Design review: a nanobody against a C-type lysozyme inhibitor domain from Dyella

The binder covers a face of the target where greasy strand residues, several of them aromatic, lie beside a patch of basic side chains. The target is a C-type lysozyme inhibitor domain-containing protein from Dyella, and the binder is a 116-residue nanobody. Structures and outcomes here are a prediction model's opinion of the interface; none was measured at the bench. Residues are numbered sequentially along each chain as shown.

Target: MRPCLRPLLRIAVFGLTALPPAAALAETQYLQPIPVDGSSARDYQCQGGKSLQVSYFNQRDGQSFAILTVGNKRLLFVDTVAASGVKYMAGRYTWWTKGERGDLYDALAGPNAAPMLSACMARATK
Starting design: QVQLQESGGGLVQPGGSLRLSCAASGDTSDLLVMGWYRQSPGKQRELVATILKTGTILHVYSVKGRFTISRENAKNAWYLQMNSLKPEDTGVYYCHAMSESTPDSWGQGTQVTVSS

The predicted pose of the binder on its target:
């Protein structure tokens, strides 16, 4: 004889279990701030009379970011390992800096294609 | 163009807290960067914190552990919660947005003063 199944129907206990506050979980759980030294913008003059402004956000010991315009859109670039200089990548595009020079590449143009923007030289800061 | 309006600045004692709000209007469909800069007396405008469209949060070392940036997409708004305020946090705070297709947008600024 098993009349014990009826106590399990006293579901009033469900409402008393501690659910975490949804607002607390949504606001803090999944975002870790990345400390940076600040932001800077550099103006470049490129071959063919073209110009480019790049905004940089640099960590001391980690990932760096660049924001620059490709065609008609600004894109977020993230740095990666390079043998020389710094490569910043956004999908098919690479912004490759060496000292005051940068070049913008499109991987879809092929391995021997000229850069989209070539010989970009940083202007002196004001 | 995106128009930005700050609110929530004021005078507070050291160790106090403020919450800044930025309301965005206009074409907000392609925001890439949403953040806060500040300008202290005699200094250039500097980054405080920003949210990238991917959800990544950047902040400067000087506000680590004290300031929290958040975004409310339904209202086209983002916020800066400033805790443990110090006198060196005094300055004009500007909200900032960068879209994929237009130049940077700035608010008019709101004064934050931390003094005893």
């Amino acid at each position: 004889m098993r009349p014990c199944l009826r106590p399990l129907l006293r579901i009033a206990v469900f409402g008393l279990t501690a659910l975490p506050p949804a607002a607390a979980l949504a606001e803090t759980q999944y975002l870790q701030p990345i400390p940076v030294d600040g932001s800077s913008a550099r103006d470049y003059q490129c071959q063919g009379g073209k110009s480019l402004q790049v905004s940089y956000f640099n960590q001391r010991d980690g990932q760096s970011f660049a924001i620059l315009t490709v065609g008609n859109k600004r894109l977020l670039f993230v740095d990666t390992v390079a043998a020389s200089g710094v490569k910043y990548m956004a999908g098919r595009y690479t912004w490759w800096t060496k000292g005051e020079r940068g070049d913008l590449y499109d991987a879809l143009a092929g391995p021997n294609a000229a850069p989209m923007l070539s010989a970009c030289m940083a202007r002196a800061t004001k | 163009q995106v128009q930005l309006q700050e609110s929530g600045g004021g005078l507070v004692q050291p160790g106090g807290s403020l919450r800044l709000s930025c309301a965005a209007s206009g074409d907000t469909s392609d925001l890439l960067v949403m953040g806060w800069y500040r300008q202290s007396p005699g200094k250039q405008r500097e980054l405080v914190a920003t949210i990238l469209k991917t959800g990544t949060i950047l902040h400067v070392y000087s506000v680590k552990g004290r300031f929290t940036i958040s975004r409310e997409n339904a209202k086209n708004a983002w916020y800066l919660q400033m805790n443990s305020l110090k006198p060196e946090d005094t300055g004009v705070y500007y909200c900032h947005a960068m879209s994929e297709s237009t130049p940077d947008s700035w608010g008019q600024g709101t004064q934050v003063t931390v003094s005893s």

In the starting design, binder L52 and L58 in CDR2 covered the target's F65, with L58 also reaching I34, V36 and F57. Binder I57 and H59 ran along the target's I34 to V36 stretch through backbone hydrogen bonds. On the other side, binder L32 and M98 rested on the target's I67 and R74, and binder D104 in CDR3 formed a salt bridge with R74. Each variant below was built on the current lead, which at first was this design.

1. The first variant combined K53I, L58I and E100A. Binder K53 in CDR2 had no steady partner, L58 sat among the target's I34, V36, F57 and F65, and E100 in CDR3 bonded to R74 backbone to backbone. The variant is predicted to bind better, and all three substitutions were carried forward. The binder shifted: I58 now lay against the target's D37, F57, N58 and Q59, I53 only grazed L76, and A100 kept the backbone bond. Dropping two charged side chains with no clear partner may have helped, but the three effects cannot be separated.

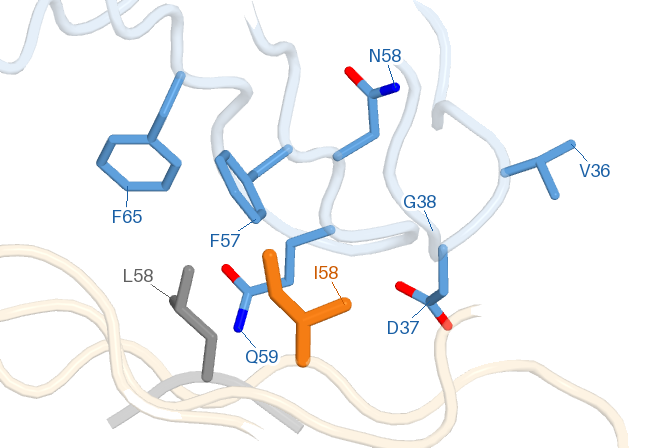
Close-up of L58I, with the old side chain in gray, the new one in orange and target residues including V36, F57, Q59 and F65 in blue. Each close-up shows one of several predicted models, with close polar atoms joined by dashes; the text follows the consensus of the predictions, so the two can differ.

2. Next came H59N plus A100E. Binder H59, at the end of CDR2, now made only light contact with the target's D37, while A100 held its backbone bond to R74. This variant is far less likely to bind, by the model, so the current lead stayed. No reliable placement emerged, leaving no new contacts to read. E100 had been accepted in the starting pose, so any objection to it probably depends on the shifted one, and H59N may share the blame.

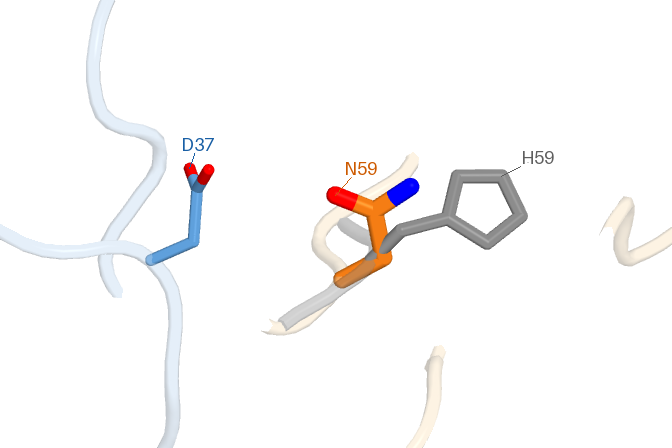
Close-up of H59N laid onto the earlier pose, with the target's D37.

3. D104L was tested alone. Binder D104, late in CDR3, formed the salt bridge with the target's R74. The variant is predicted to bind far worse, and D104 was kept. The model could not settle on a pose. The likely reason is charge: leucine cannot pair with an arginine as an acid does.

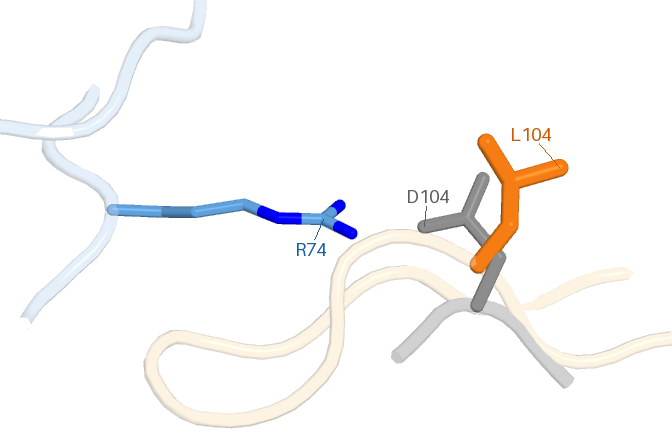
Close-up of D104L laid onto the earlier pose, with the target's R74.

4. This variant joined T50E, L52P and S99G. In CDR2, binder T50 touched the target's F57 and L52 covered F65 and L76; in CDR3, S99 brushed R74. By the model, it is much less likely to bind, and nothing was carried forward. The predicted complex lost its definition. Proline is smaller than leucine and restricts the backbone, which may have hurt at position 52, but the other two substitutions could have contributed.

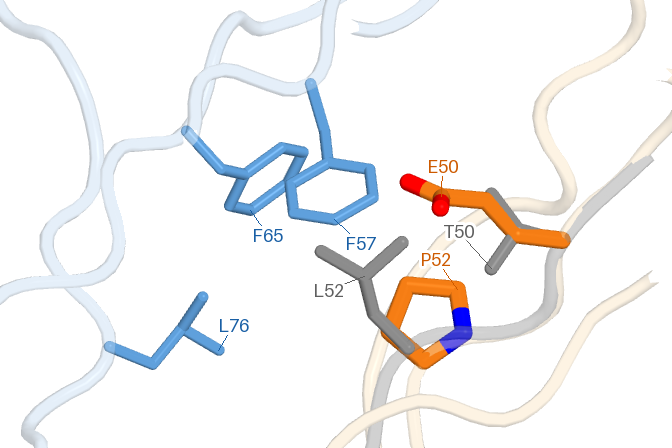
Close-up of L52P and T50E laid onto the earlier pose, with the target's F57, F65 and L76.

5. A100I changed one CDR3 residue, whose recorded contact was the backbone bond to the target's R74. The outcome was a large loss: the variant is predicted to bind far worse, and A100 stayed. No dependable pose was found. Since alanine's contact came from its backbone, the added bulk of isoleucine was probably the trouble.

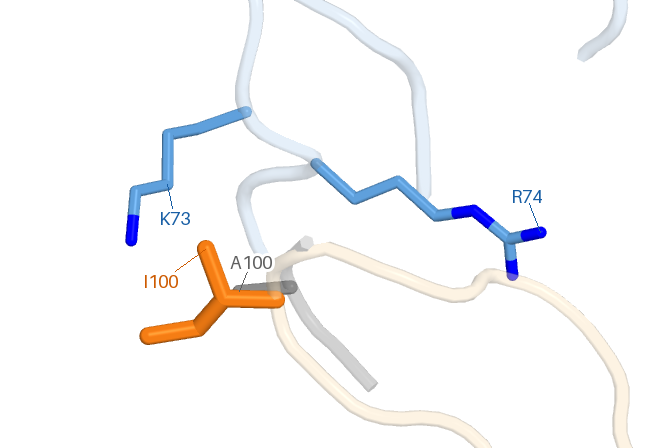
Close-up of A100I laid onto the earlier pose, with the target's K73 and R74.

6. T54I, A100R and S101F were made together. Binder T54 in CDR2 lightly touched the target's F65 and L76, A100 bonded to R74 through its backbone, and S101 skimmed K73. The model rates this variant far less likely to bind, so the current lead was unchanged. Again the binder had no trustworthy position. Arginine at 100 would add both bulk and a positive charge near the target's R74, a plausible problem, though not one this trio isolates.

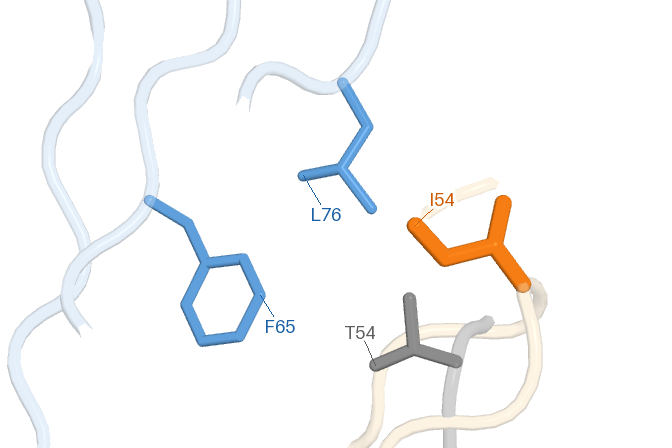
Close-up of T54I laid onto the earlier pose, with the target's F65 and L76.

7. T102A and D104N both fell in CDR3. Binder T102 made slight contact with the target's R74, and D104 held its salt bridge to the same residue. Together they are predicted to make binding far worse, and neither was kept. The model gave no firm interface. Asparagine is close to aspartate in size but lacks its charge, so the lost salt bridge is the likelier cause; T102A remains untested alone.

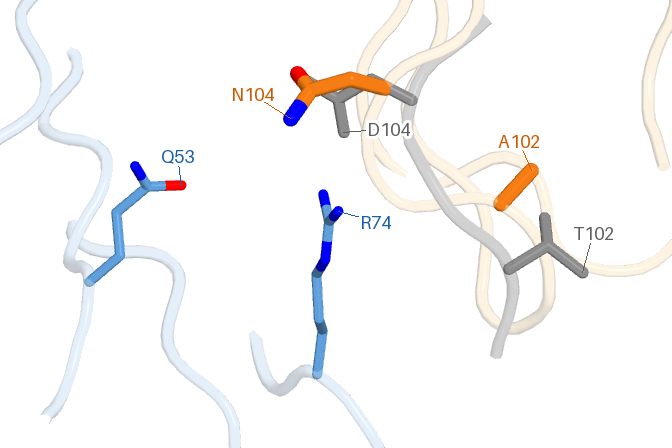
Close-up of D104N and T102A laid onto the earlier pose, with the target's Q53 and R74.

8. S99Q plus D104Y returned to the same loop. Binder S99 brushed the target's R74, while D104 paired with it. This variant, too, is much less likely to bind, by the model, and the current lead stood. Its pose was too uncertain to interpret. Tyrosine is polar but normally uncharged, so it could not replace the acid; the part played by S99Q is unknown.

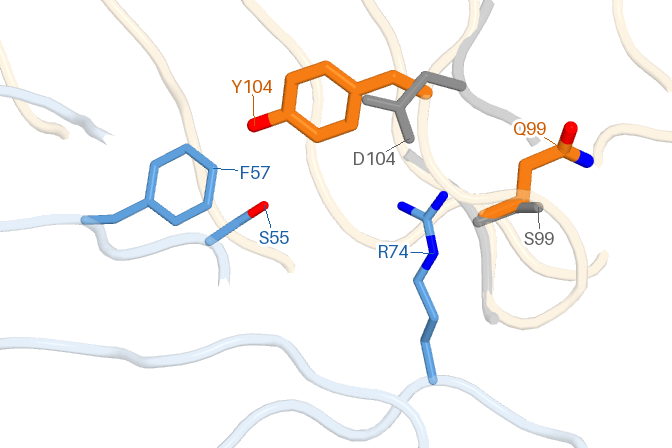
Close-up of D104Y and S99Q laid onto the earlier pose, with the target's S55, F57 and R74.

9. L32T, T54Y and S99V spanned all three CDRs. Binder L32 in CDR1 lay on the target's I67 and R74, T54 touched F65 and L76 lightly, and S99 brushed R74. The variant is predicted to bind far worse, and the lead kept all three original residues. No convincing complex formed. Threonine offers less greasy surface than leucine at position 32, which may have mattered, but the contributions cannot be divided.

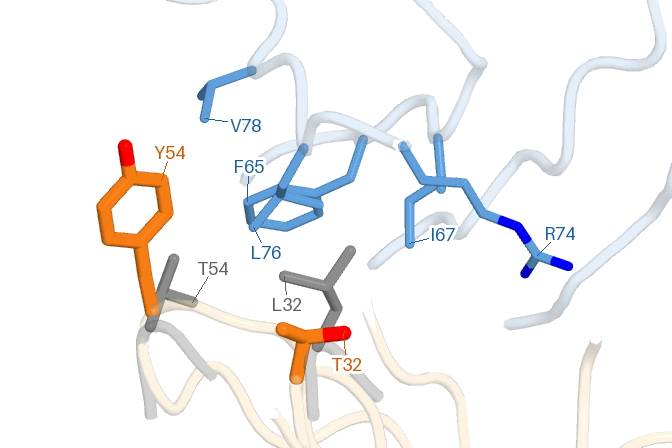
Close-up of T54Y and L32T laid onto the earlier pose, with target residues including F65, I67, R74 and L76.

10. L52F was a single substitution in CDR2, where binder L52 covered the target's F65 and L76. The variant is more likely to bind, by the model, and F52 joined the current lead. It kept both contacts and added F57. Nearby, binder V33 gained I67 and I58 gained F65, while L32 lost I67 and T50 lost F57. The larger aromatic side chain probably suits this greasy, partly aromatic surface.

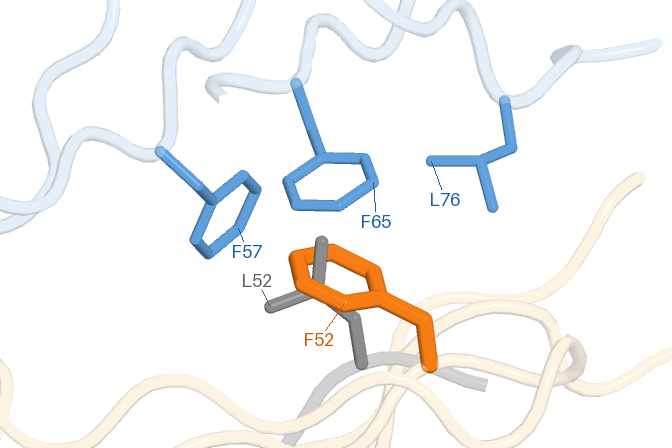
Close-up of L52F with the target's F57, F65 and L76.

11. I58L swapped one CDR2 side chain for another of the same size. Binder I58 was resting on the target's F57, Q59 and F65. The variant is predicted to bind far worse, and I58 was retained. Here a pose did form: L58 turned back to I34 and V36 while keeping F57 and F65, and binder V33 lost both F57 and I67. The different branching of leucine may have favored this arrangement, which recalls the starting design.

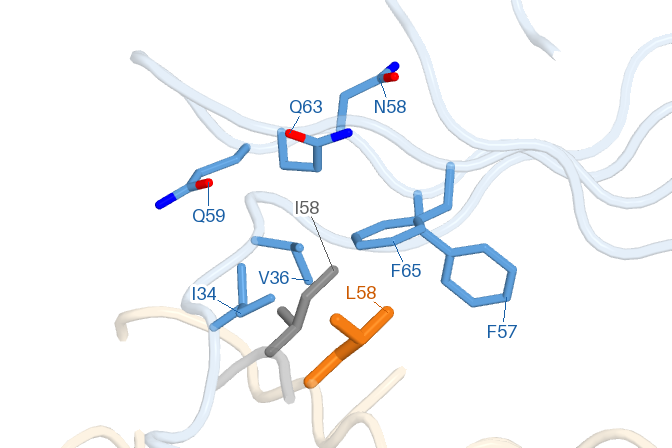
Close-up of I58L with target residues including I34, V36, F57, Q59 and F65.

12. T56N and I57T changed neighbors in CDR2. Binder T56 lay against the target's F65, and I57 just reached Q59. The pair is predicted to bind better, and both substitutions were carried forward. N56 stayed on F65, the backbone of T57 formed a hydrogen bond to Q59, and binder I58 gained contact with N58. More polar side chains may suit this edge near Q59, though the two were never separated.

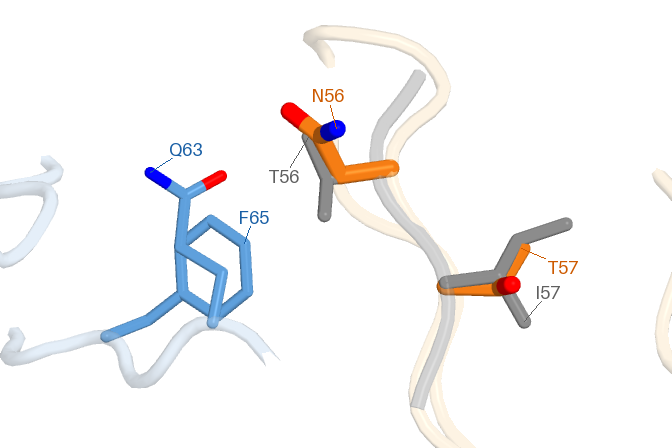
Close-up of T56N and I57T, with the old binder laid onto the new pose, and the target's Q63 and F65.

13. F52L, I53S and T57I were combined. Binder F52 covered the target's F57, F65 and L76, I53 grazed L76, and the backbone of T57 bonded to Q59. By the model, this variant is far less likely to bind, and the current lead remained. L52 lost L76, S53 still grazed it, and I57 kept only a faint touch on Q59 without the bond. The smaller, non-aromatic side chain at 52 may explain part of the loss, but not provably.

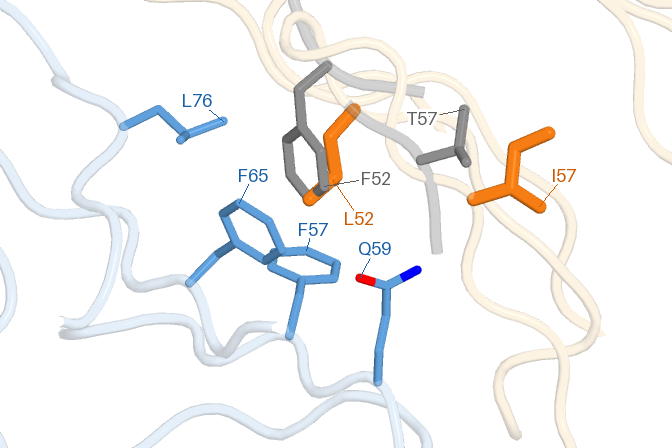
Close-up of F52L and T57I with the target's F57, Q59, F65 and L76.

14. I53L was paired with H59D. Binder I53 had slight contact with the target's L76, and H59 with D37 and Q59. The variant is predicted to bind far worse, so neither substitution was kept. The pose moved, both new residues lost steady contact, and the T57 backbone bond to Q59 disappeared. An acid at 59 would sit poorly near the target's D37, a possible cause that I53L obscures.

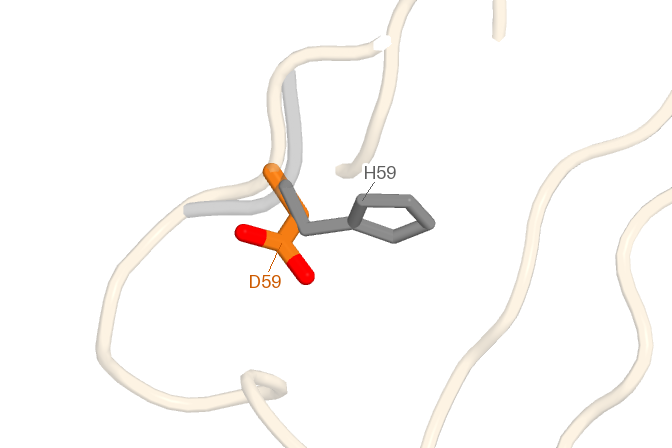
Close-up of H59D, with the old binder laid onto the new pose and no target residue near enough to draw.

15. V33Y, T50L and S101D came next. Binder V33 in CDR1 lay against the target's F57 and I67, T50 lightly touched F57, and S101 in CDR3 sat on K73. The model considers this variant much less likely to bind, and it was set aside. It had no settled pose. Tyrosine may be too large for the spot valine filled, but the other substitutions leave that open.

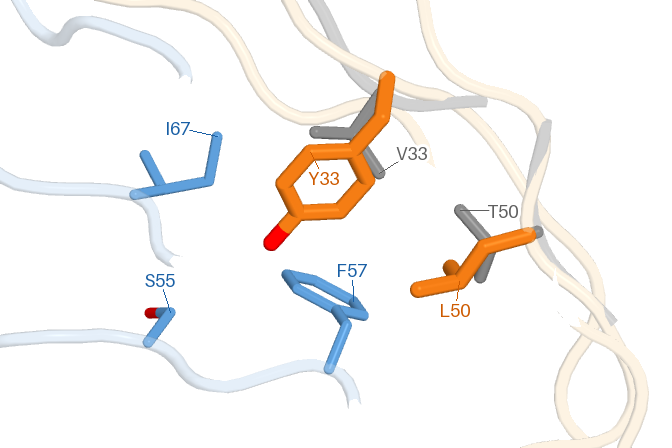
Close-up of V33Y and T50L laid onto the earlier pose, with the target's S55, F57 and I67.

16. I58L was tried again, now beside N56 and T57. Binder I58 touched the target's F57, N58, Q59 and F65. The variant is predicted to bind about as well as the current lead, which kept isoleucine. L58 held F57, N58 and Q59 but lost F65. The altered neighbors may have made leucine easier to accept than before.

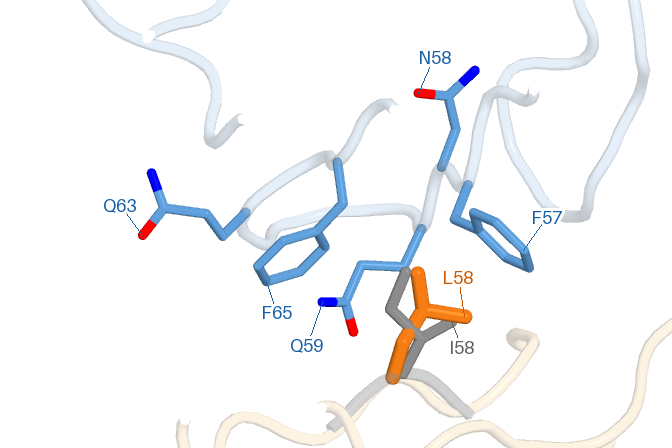
Close-up of I58L with the target's F57, N58, Q59, Q63 and F65.

17. S99D was made alone in CDR3, where the backbone of binder S99 now formed a hydrogen bond to the target's R74. The variant is predicted to bind far worse, and S99 was kept. The model lost confidence in where the binder sat. The contacts do not explain this, since an acid near an arginine might have been expected to help.

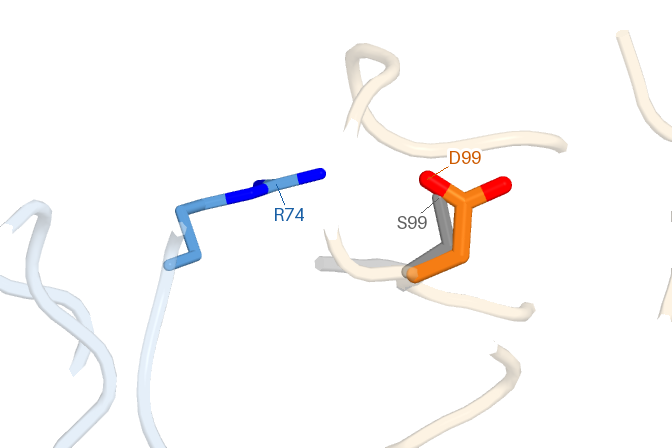
Close-up of S99D laid onto the earlier pose, with the target's R74.

The best design overall was the variant from paragraph 12, carrying L52F, K53I, T56N, I57T, L58I and E100A. By the model, it is far more likely to bind than the starting design; whether it binds in reality is unknown.

Final design: QVQLQESGGGLVQPGGSLRLSCAASGDTSDLLVMGWYRQSPGKQRELVATIFITGNTIHVYSVKGRFTISRENAKNAWYLQMNSLKPEDTGVYYCHAMSASTPDSWGQGTQVTVSS

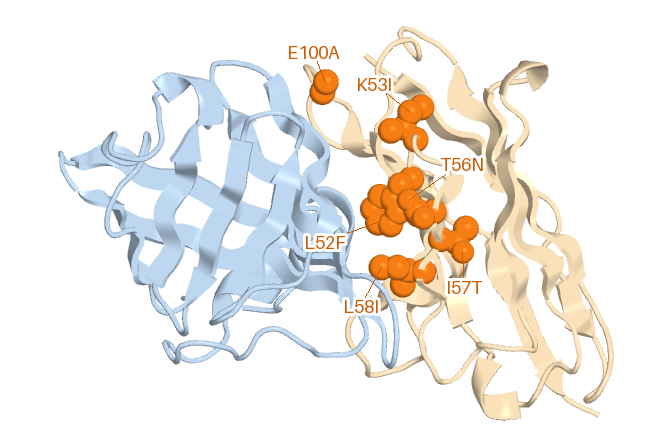
The whole final complex, with the target in pale blue, the binder in pale orange and the side chains that differ from the start as orange spheres.

What the predictions favor for this target is a greasy center flanked by a charged anchor. At the center, binder position 52 did best with a large aromatic side chain over the target's F57, F65 and L76. Position 58 needs a branched greasy residue: isoleucine was the safer choice, with leucine tolerated only once N56 and T57 were present. Those two favor a modestly polar edge near the target's Q59, but were credited only as a pair. Binder L32, V33 and M98 complete the greasy contact; replacing L32 or V33 coincided with large losses, always alongside other changes.

The anchor is binder D104 against the target's R74. Leucine failed there alone, and asparagine and tyrosine failed in company, so the acid should stay. Beside it, keep position 100 small: isoleucine failed alone, and the glutamate of the starting design did not return successfully in the shifted pose. Keep S99 as well, since aspartate failed alone and glycine, glutamine and valine failed in combinations. Avoid assuming that another acid near R74 will help. More tentatively, leave T54 and H59 unchanged, because every variant that altered either was predicted to be far worse, though never with that change alone.